Side-chain changes in a nanobody directed at a sigma-70 family factor

The target is a sigma-70 family RNA polymerase sigma factor from an Anaerolineales bacterium.

Target sequence: MTISQTTSPYTTLQEQTDEALAQLARQDYAAFAALYRRYVTRVYRYCYSQTGNGQDAEDCTSQTFLAALEQIGRFRGQGSFAAWLFGIARRRCQDVGRRQARRQEVDQPPEMVDTAFEELIGLSYRQELLGCVERRLRTMTADRQEVLRLRFWAGLSTKETARVMRKGESAVKMLLARAVADLRERCLDET

Starting nanobody, numbered sequentially rather than by an antibody scheme: QVQLVESGGALVQPGGSLRLSCAASGFERGISILRWYRQAPGKEREWVAGMMLLGDITSYEDSVKGRFTISRDDARNTVYLQMNSLKPEDTAVYYCNVYGRKDYWGQGTQVTVSS

Here is the predicted structure of the unmutated complex.
Amino acid sequence: MTISQTTSPYTTLQEQTDEALAQLARQDYAAFAALYRRYVTRVYRYCYSQTGNGQDAEDCTSQTFLAALEQIGRFRGQGSFAAWLFGIARRRCQDVGRRQARRQEVDQPPEMVDTAFEELIGLSYRQELLGCVERRLRTMTADRQEVLRLRFWAGLSTKETARVMRKGESAVKMLLARAVADLRERCLDET
Amino acid sequence: QVQLVESGGALVQPGGSLRLSCAASGFERGISILRWYRQAPGKEREWVAGMMLLGDITSYEDSVKGRFTISRDDARNTVYLQMNSLKPEDTAVYYCNVYGRKDYWGQGTQVTVSS
């Protein structure tokens, strides 16, 4: 309510921390819209990595932000807003997964958010690598799939990922290391 | 009240182009997703493209990717579907949809691609 868009450029809201915006968003839709703009691509990419098609990814993304808007008053600034938001996204994607509709028609997988994986693999093979990663992801254990999705499509830190998965940070680091090693073994130029 | 009115459907030759319009008013800002669906005779309605408000995120069904482009003009409350390189299998009634807290549909516009 106190956030004015009088003479201040809109970028002033965009410069605030997630936690400050979340407090403002309880009473100010412009602050919520700033959080939406900050996270919508990451939530969509995460949801797409779970659902495998654009329509289901859109549904999960929309449901995530609708739930976040309704529940923003319950986020008290304890811990990461990103972890809180992706906790919602994870639950919404699980709900949509029960739909079991055709999840085919994946021509190009969504781009990863974290470029550290791209640097490891090399940029020149990016599109072919993403195809392999998507195929291998579907055959991994559920925990390995989720750690990769939260880390590389949602762009969460290891600490945030641990919070979403309700695991210790060490367990998440181990899961990630094993999942990456599996991808390197199976998806790098087998050469 | 949400009002969705599609226009621009026509008969076109294969390889041709067409731009559909959806005049969309009365819907809530923010979370809503603007979508195009299509339904060919005897088939189920299928999602074609979506555009998330506020985020500049667009998405497309695989068979139209690279040929179709969804866009909007906020000043005119209008969503567009630009369809290039049309094929006979694109023949359908095309529907505009607003998805959010409620699901709103237009009445559709016929696109026919015939050789």
């Amino acid at each position: 309510m106190t956030i004015s868009q009088t003479t201040s450029p809109y970028t002033t809201l965009q410069e605030q921390t997630d936690e400050a915006l979340a407090q403002l968003a309880r009473q100010d839709y412009a602050a919520f819209a700033a959080l939406y703009r900050r996270y919508v691509t990451r939530v969509y990419r995460y949801c797409y990595s779970q659902t495998g098609n654009g329509q289901d990814a859109e549904d999960c993304t929309s449901q995530t932000f609708l739930a976040a808007l309704e529940q923003i008053g319950r986020f008290r600034g304890q811990g990461s807003f990103a972890a809180w938001l992706f906790g919602i996204a994870r639950r919404r994607c699980q709900d949509v997964g029960r739909r079991q509709a055709r999840r085919q028609e994946v021509d190009q997988p969504p781009e990863m958010v974290d470029t550290a994986f791209e640097e490891l693999i090399g940029l020149s093979y990016r599109q072919e690598l993403l195809g392999c990663v998507e195929r291998r992801l579907r055959t991994m254990t559920a925990d390995r799939q989720e750690v990769l999705r939260l880390r590389f499509w949602a762009g969460l830190s290891t600490k945030e990922t641990a919070r979403v998965m309700r695991k210790g940070e060490s367990a998440v680091k181990m899961l990630l290391a094993r999942a990456v090693a599996d991808l390197r073994e199976r998806c790098l130029d087998e050469t | 009240q949400v009002q969705l009115v599609e226009s621009g459907g026509a008969l076109v030759q294969p390889g041709g182009s067409l731009r559909l319009s959806c005049a969309a008013s009365g819907f809530e800002r923010g979370i809503s997703i603007l979508r195009w669906y299509r339904q060919a005779p005897g088939k189920e309605r299928e999602w074609v493209a979506g555009m998330m408000l506020l985020g500049d995120i667009t998405s497309y069904e695989d068979s139209v990717k690279g040929r179709f482009t969804i866009s909007r003009d906020d000043a005119r409350n209008t969503v567009y579907l630009q369809m290039n390189s049309l094929k006979p299998e694109d023949t359908a009634v095309y529907y505009c949809n607003v998805y959010g807290r409620k699901d709103y549909w237009g009445q559709g516009t016929q696109v026919t691609v015939s050789s």

All structures and binding outcomes described here are computed predictions, and none comes from an experiment.

The first variant, Tyr99Glu in CDR3, is predicted to bind worse than the starting design. The tyrosine rests against target Asp59 and Ser62 and hydrogen-bonds to Gln63, whereas the variant has no reliable pose. Glutamate probably suffers from both losing the ring and bringing negative charge near that aspartate.

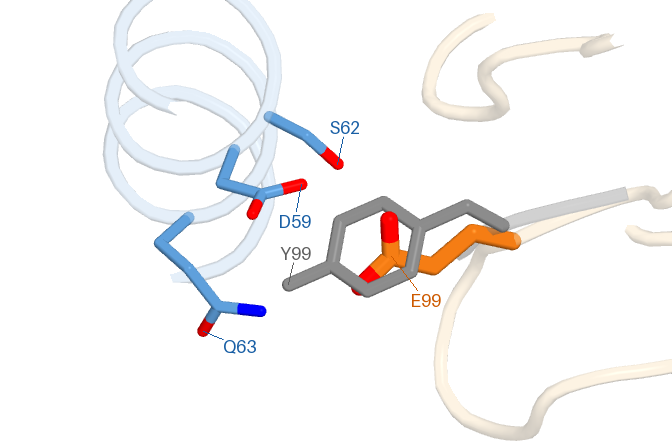
Tyr99Glu beside target Asp59, Ser62 and Gln63, with the old side chain gray, the new one orange and the target's residues blue. Only one of the repeated predictions is pictured each time, with dashes for its possible hydrogen bonds; the description keeps to bonds found in a majority of the models.

With Ile33Val in CDR1, predicted affinity rises. Both side chains touch target Glu58, but the backbone of binder Ile31 gains a hydrogen bond to target Ser62. Removing a methyl group may let the loop settle closer. This variant becomes the parent.

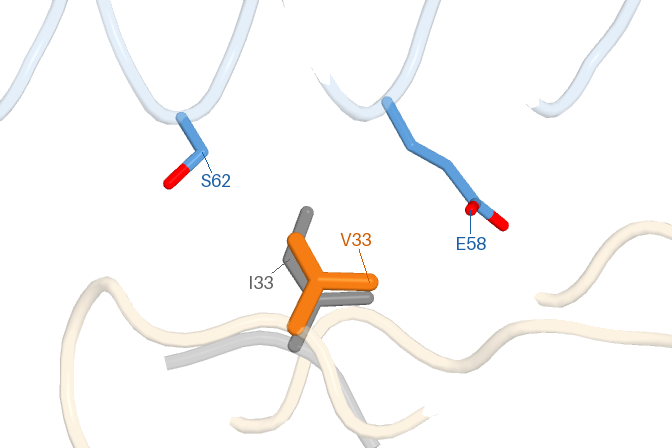
Ile33Val with target Glu58 and Ser62.

Ser59Asp/Arg101Leu is predicted to bind far worse and cannot be placed with confidence. In the parent, Ser59 in CDR2 hydrogen-bonds to target Glu58, while Arg101 in CDR3 lies against target Leu66 and forms a salt bridge with Glu70. Aspartate could repel Glu58, and leucine cannot form a salt bridge, so either mutation may be responsible.

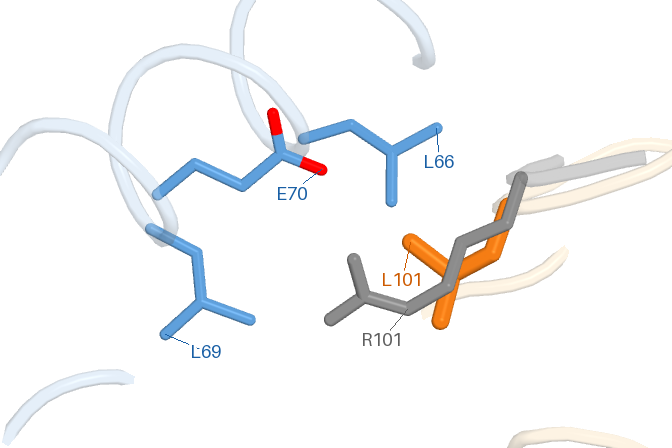
Arg101Leu, laid onto the parent's pose, near target Leu66, Leu69 and Glu70.

Met52Phe in CDR2 leaves predicted affinity essentially unchanged. The ring meets the same target residues as methionine, Tyr44, Glu58 and Thr61, suggesting that either hydrophobic side chain serves here. The parent keeps Met52.

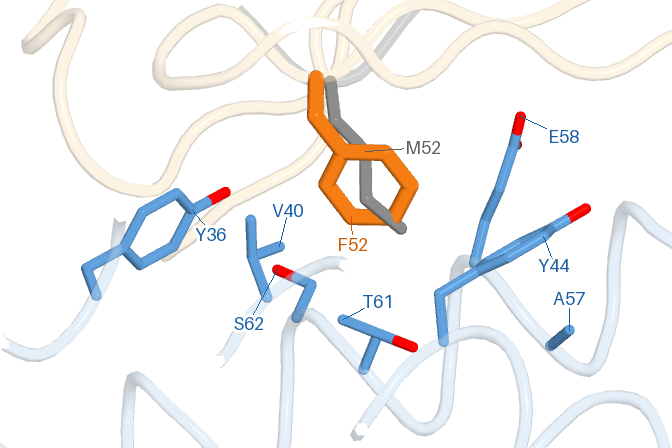
Met52Phe among target residues including Tyr44, Glu58 and Thr61.

For Ile31Phe/Met52Pro, predicted affinity falls sharply. Ile31 in the parent's CDR1 contacts target Phe65 and Leu66, but the variant offers no dependable pose for comparison. Phenylalanine adds bulk there, while proline shortens the side chain at 52 and constrains the CDR2 backbone. This variant alone cannot separate the two effects.

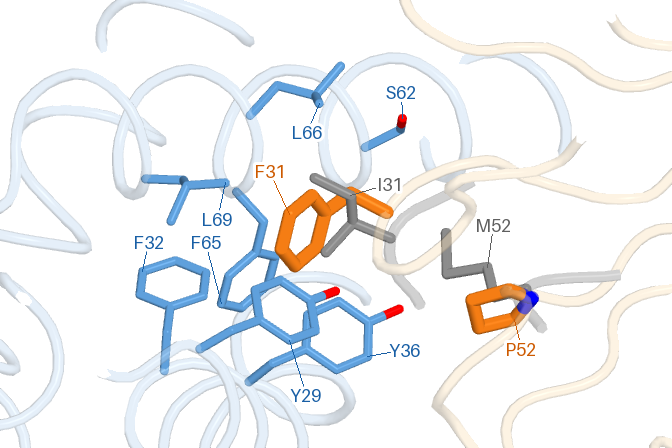
Ile31Phe/Met52Pro, with target residues including Phe32, Phe65 and Leu66.

Ile31Phe/Met52Phe is predicted to bind better and becomes the parent. Phe31 retains the backbone hydrogen bond to target Ser62 and shifts its packing from Phe65 and Leu66 to Tyr29, Phe32, Tyr36 and Leu69, an aromatic-rich patch well suited to a ring. Phe52 keeps methionine's partners. Because Met52Phe alone was neutral, the gain probably comes from Phe31, and the preceding loss points to proline.

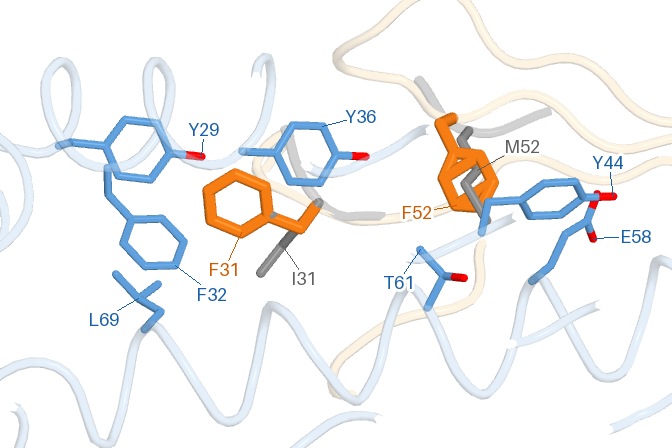
Ile31Phe/Met52Phe with target Tyr29, Phe32, Tyr36, Tyr44, Glu58, Thr61 and Leu69.

A large drop in predicted affinity follows Val33Gln/Leu34Met/Tyr99Leu, which has no credible pose. Glutamine may crowd the place where valine meets target Glu58, and leucine lacks the hydroxyl with which tyrosine can bond to target Gln63. Binder Leu34 has no consistent target contact. The individual contributions are unresolved.

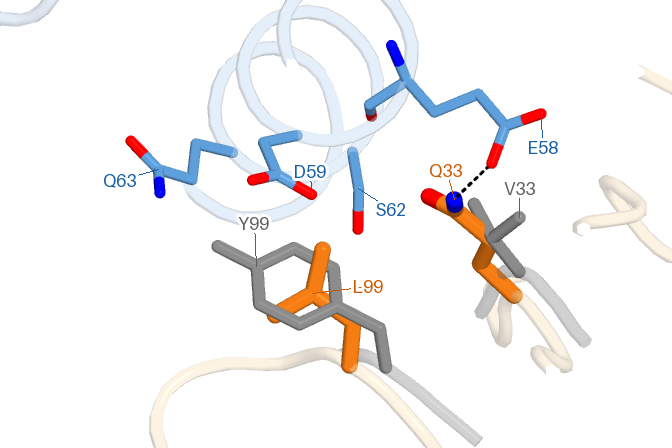
Tyr99Leu and Val33Gln near target Glu58, Asp59, Ser62 and Gln63.

Gly50Ser/Phe52Leu/Gly100Phe is predicted to bind about as well as the parent, which is retained. Ser50 adds a hydrogen bond to target Glu58, and binder Phe100 and Phe31 both gain packing on target Leu66. Binder Arg35 also bonds to the backbone of target Gln55. However, Leu52 only grazes the target, and binder Arg35, Tyr37 and Trp47 each lose some packing. The gains and losses appear to cancel.

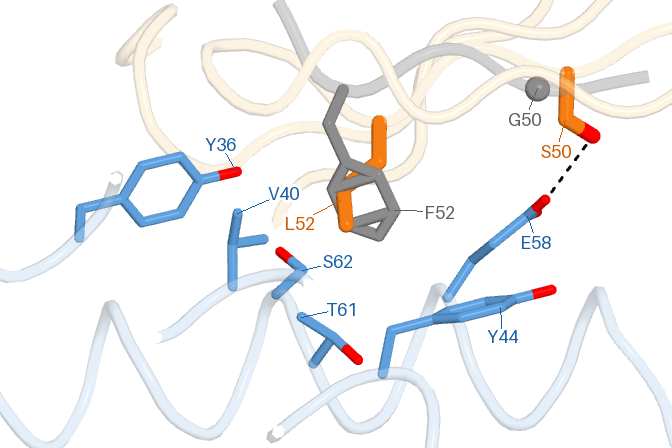
Phe52Leu and Gly50Ser with target residues including Tyr44, Glu58 and Thr61.

Arg35Lys in CDR1 lowers predicted affinity greatly and leaves the pose uncertain. The arginine forms salt bridges with both Glu58 and Asp59 of the target. Lysine preserves the charge, but its single amino group probably cannot span two carboxylates as the broad guanidinium group does.

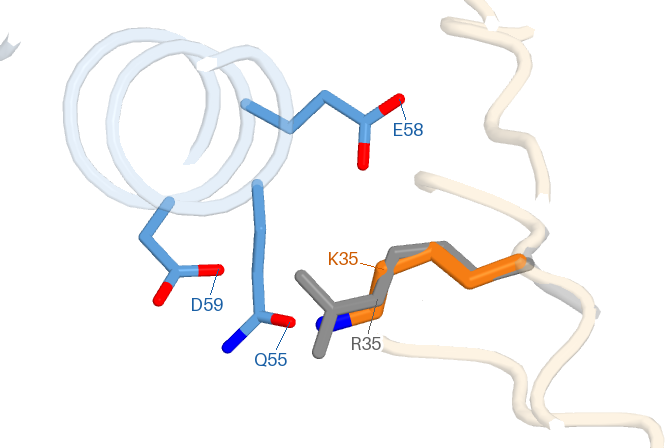
Arg35Lys, laid onto the parent's pose, near target Gln55, Glu58 and Asp59.

The Phe52Trp variant is predicted to bind much worse, with no trustworthy pose. Phenylalanine fits against target Tyr44, Glu58 and Thr61, as methionine did. The larger indole ring probably exceeds the available space.

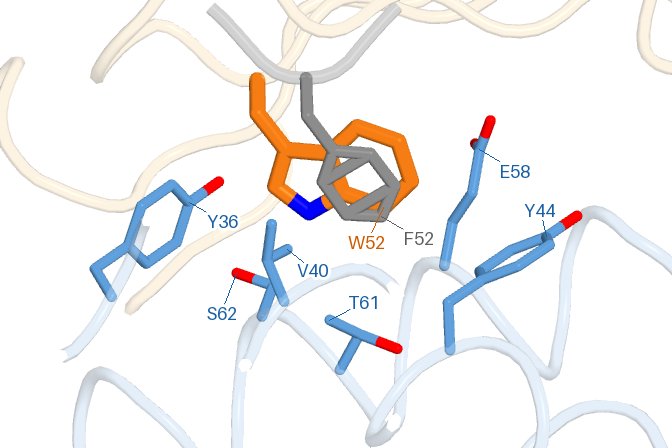
Phe52Trp among target residues including Val40, Tyr44, Glu58 and Thr61.

Predicted affinity rises with Gly30Ile/Leu34Met/Leu54Asp. Where glycine scarcely reaches target Tyr29, Ile30 lies against Tyr29, Ala33 and Tyr36. In CDR2, Asp54 gives up leucine's contact with target Ala33 and its backbone hydrogen bond to Tyr36, but still touches Tyr36 and Arg37 and now forms a salt bridge with that arginine. Met34, like leucine, makes no lasting contact. Elsewhere, binder Phe31 reaches target Leu66 and binder Arg35 bonds to the backbone of Gln55, while Arg35 and binder Tyr37 lose some packing. Added hydrophobic burial and charge pairing are both plausible causes, though neither is isolated. All three mutations pass into the new parent.

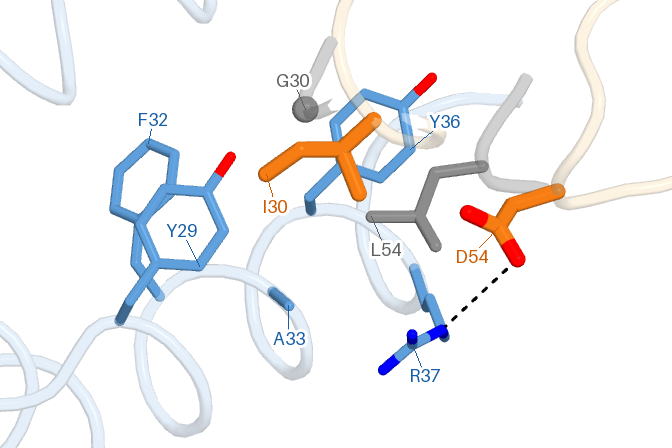
Leu54Asp and Gly30Ile with target Tyr29, Phe32, Ala33, Tyr36 and Arg37.

Ile57His/Ser59Asn in CDR2 is predicted to bind worse. Ile57 covers target Val40, Thr41 and Tyr44, whereas histidine contacts only Thr41, to which it hydrogen-bonds. Asn59 keeps serine's bond to target Glu58 and both touches and bonds to Tyr44. Binder Tyr37 regains packing on target Gln55, but binder Phe31 and Asp54 lose theirs on target Tyr29 and Arg37, respectively. The extra hydrogen bonds apparently do not repay the lost packing.

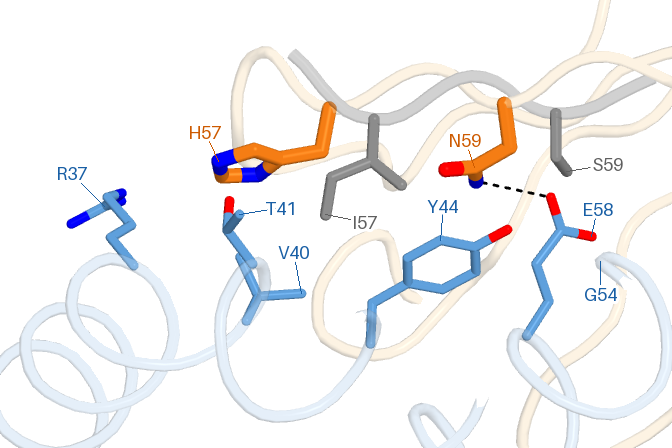
Ile57His/Ser59Asn with target residues including Val40, Thr41, Tyr44 and Glu58.

With Phe31Trp/Tyr99Gly, predicted affinity falls steeply and no convincing pose emerges. Tryptophan may overfill the site that Phe31 occupies among target Tyr29, Phe32, Phe65, Leu66 and Leu69. Glycine removes the side chain that meets target Asp59, Ser62 and Gln63. Either change could explain the loss.

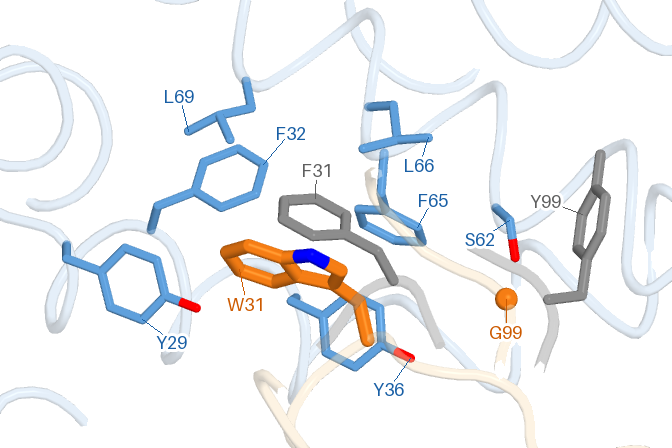
Phe31Trp/Tyr99Gly, with target residues including Tyr29, Phe32, Phe65 and Leu69.

Ser59Phe is predicted to bind far worse, and its placement is unreliable. The small serine hydrogen-bonds to target Glu58. Phenylalanine cannot donate that bond and probably crowds the carboxylate.

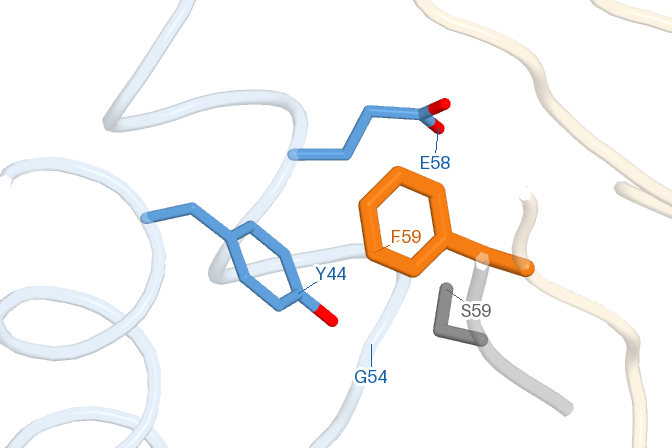
Ser59Phe near target Tyr44, Gly54 and Glu58.

Arg35Leu causes a large fall in predicted affinity, again without a well-defined pose. Leucine can replace neither arginine's salt bridges to target Glu58 and Asp59 nor its hydrogen bond to the Gln55 backbone. Together with the lysine variant, this suggests that the site needs arginine's geometry as well as its charge.

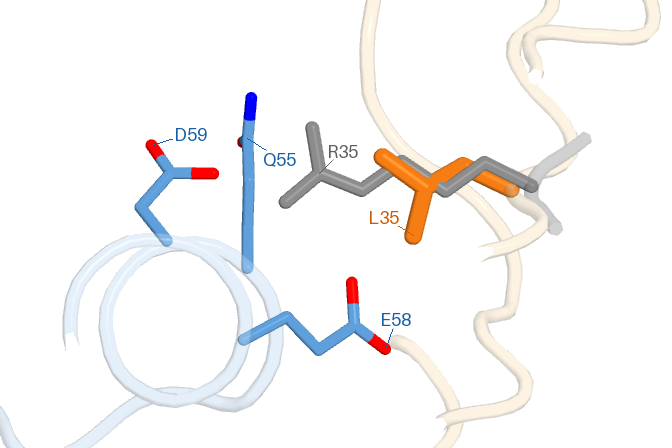
Arg35Leu, laid onto the parent's pose, near target Gln55, Glu58 and Asp59.

The best design overall carries Gly30Ile/Ile31Phe/Ile33Val/Leu34Met/Met52Phe/Leu54Asp. It is predicted to bind far better than the starting nanobody, although the modelled interface is only moderately certain.

Final sequence: QVQLVESGGALVQPGGSLRLSCAASGFERIFSVMRWYRQAPGKEREWVAGMFLDGDITSYEDSVKGRFTISRDDARNTVYLQMNSLKPEDTAVYYCNVYGRKDYWGQGTQVTVSS

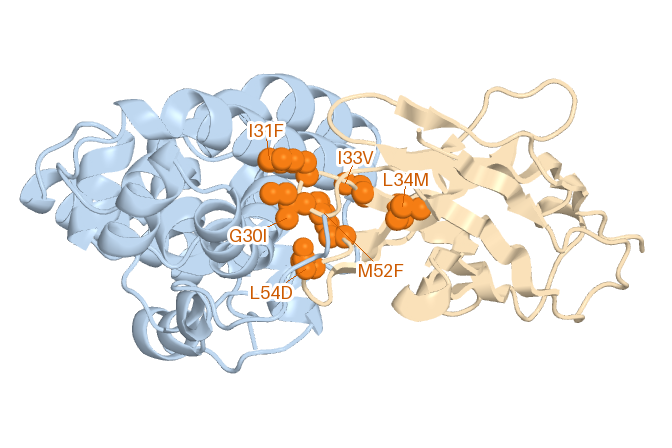
The final complex, with the target pale blue, the binder pale orange and the side chains that differ from the start as orange spheres.

The predictions favor a binder that pairs well-sized hydrophobic side chains with specific polar partners on the target's helices. Phenylalanine at binder position 31 suits the patch around target Tyr29, Phe32 and Phe65, with isoleucine at 30 alongside and valine preferred to isoleucine at 33. Phenylalanine or methionine at 52 and isoleucine at 57 cover the surface around target Tyr44.

The acidic target pair Glu58 and Asp59 favors arginine at binder position 35 and a small hydrogen-bond donor at 59, supported by framework Tyr37 and Trp47, which hydrogen-bond to target Gln55 and Glu58, respectively. Binder Tyr99 supplies a ring and a bond to target Gln63, while Asp54 complements target Arg37, though its benefit is seen only in combination. The predictions argue against lysine or leucine at binder position 35, tryptophan or proline at 52, phenylalanine at 59 and glutamate at 99, and suggest caution over trading hydrophobic packing for extra hydrogen bonds.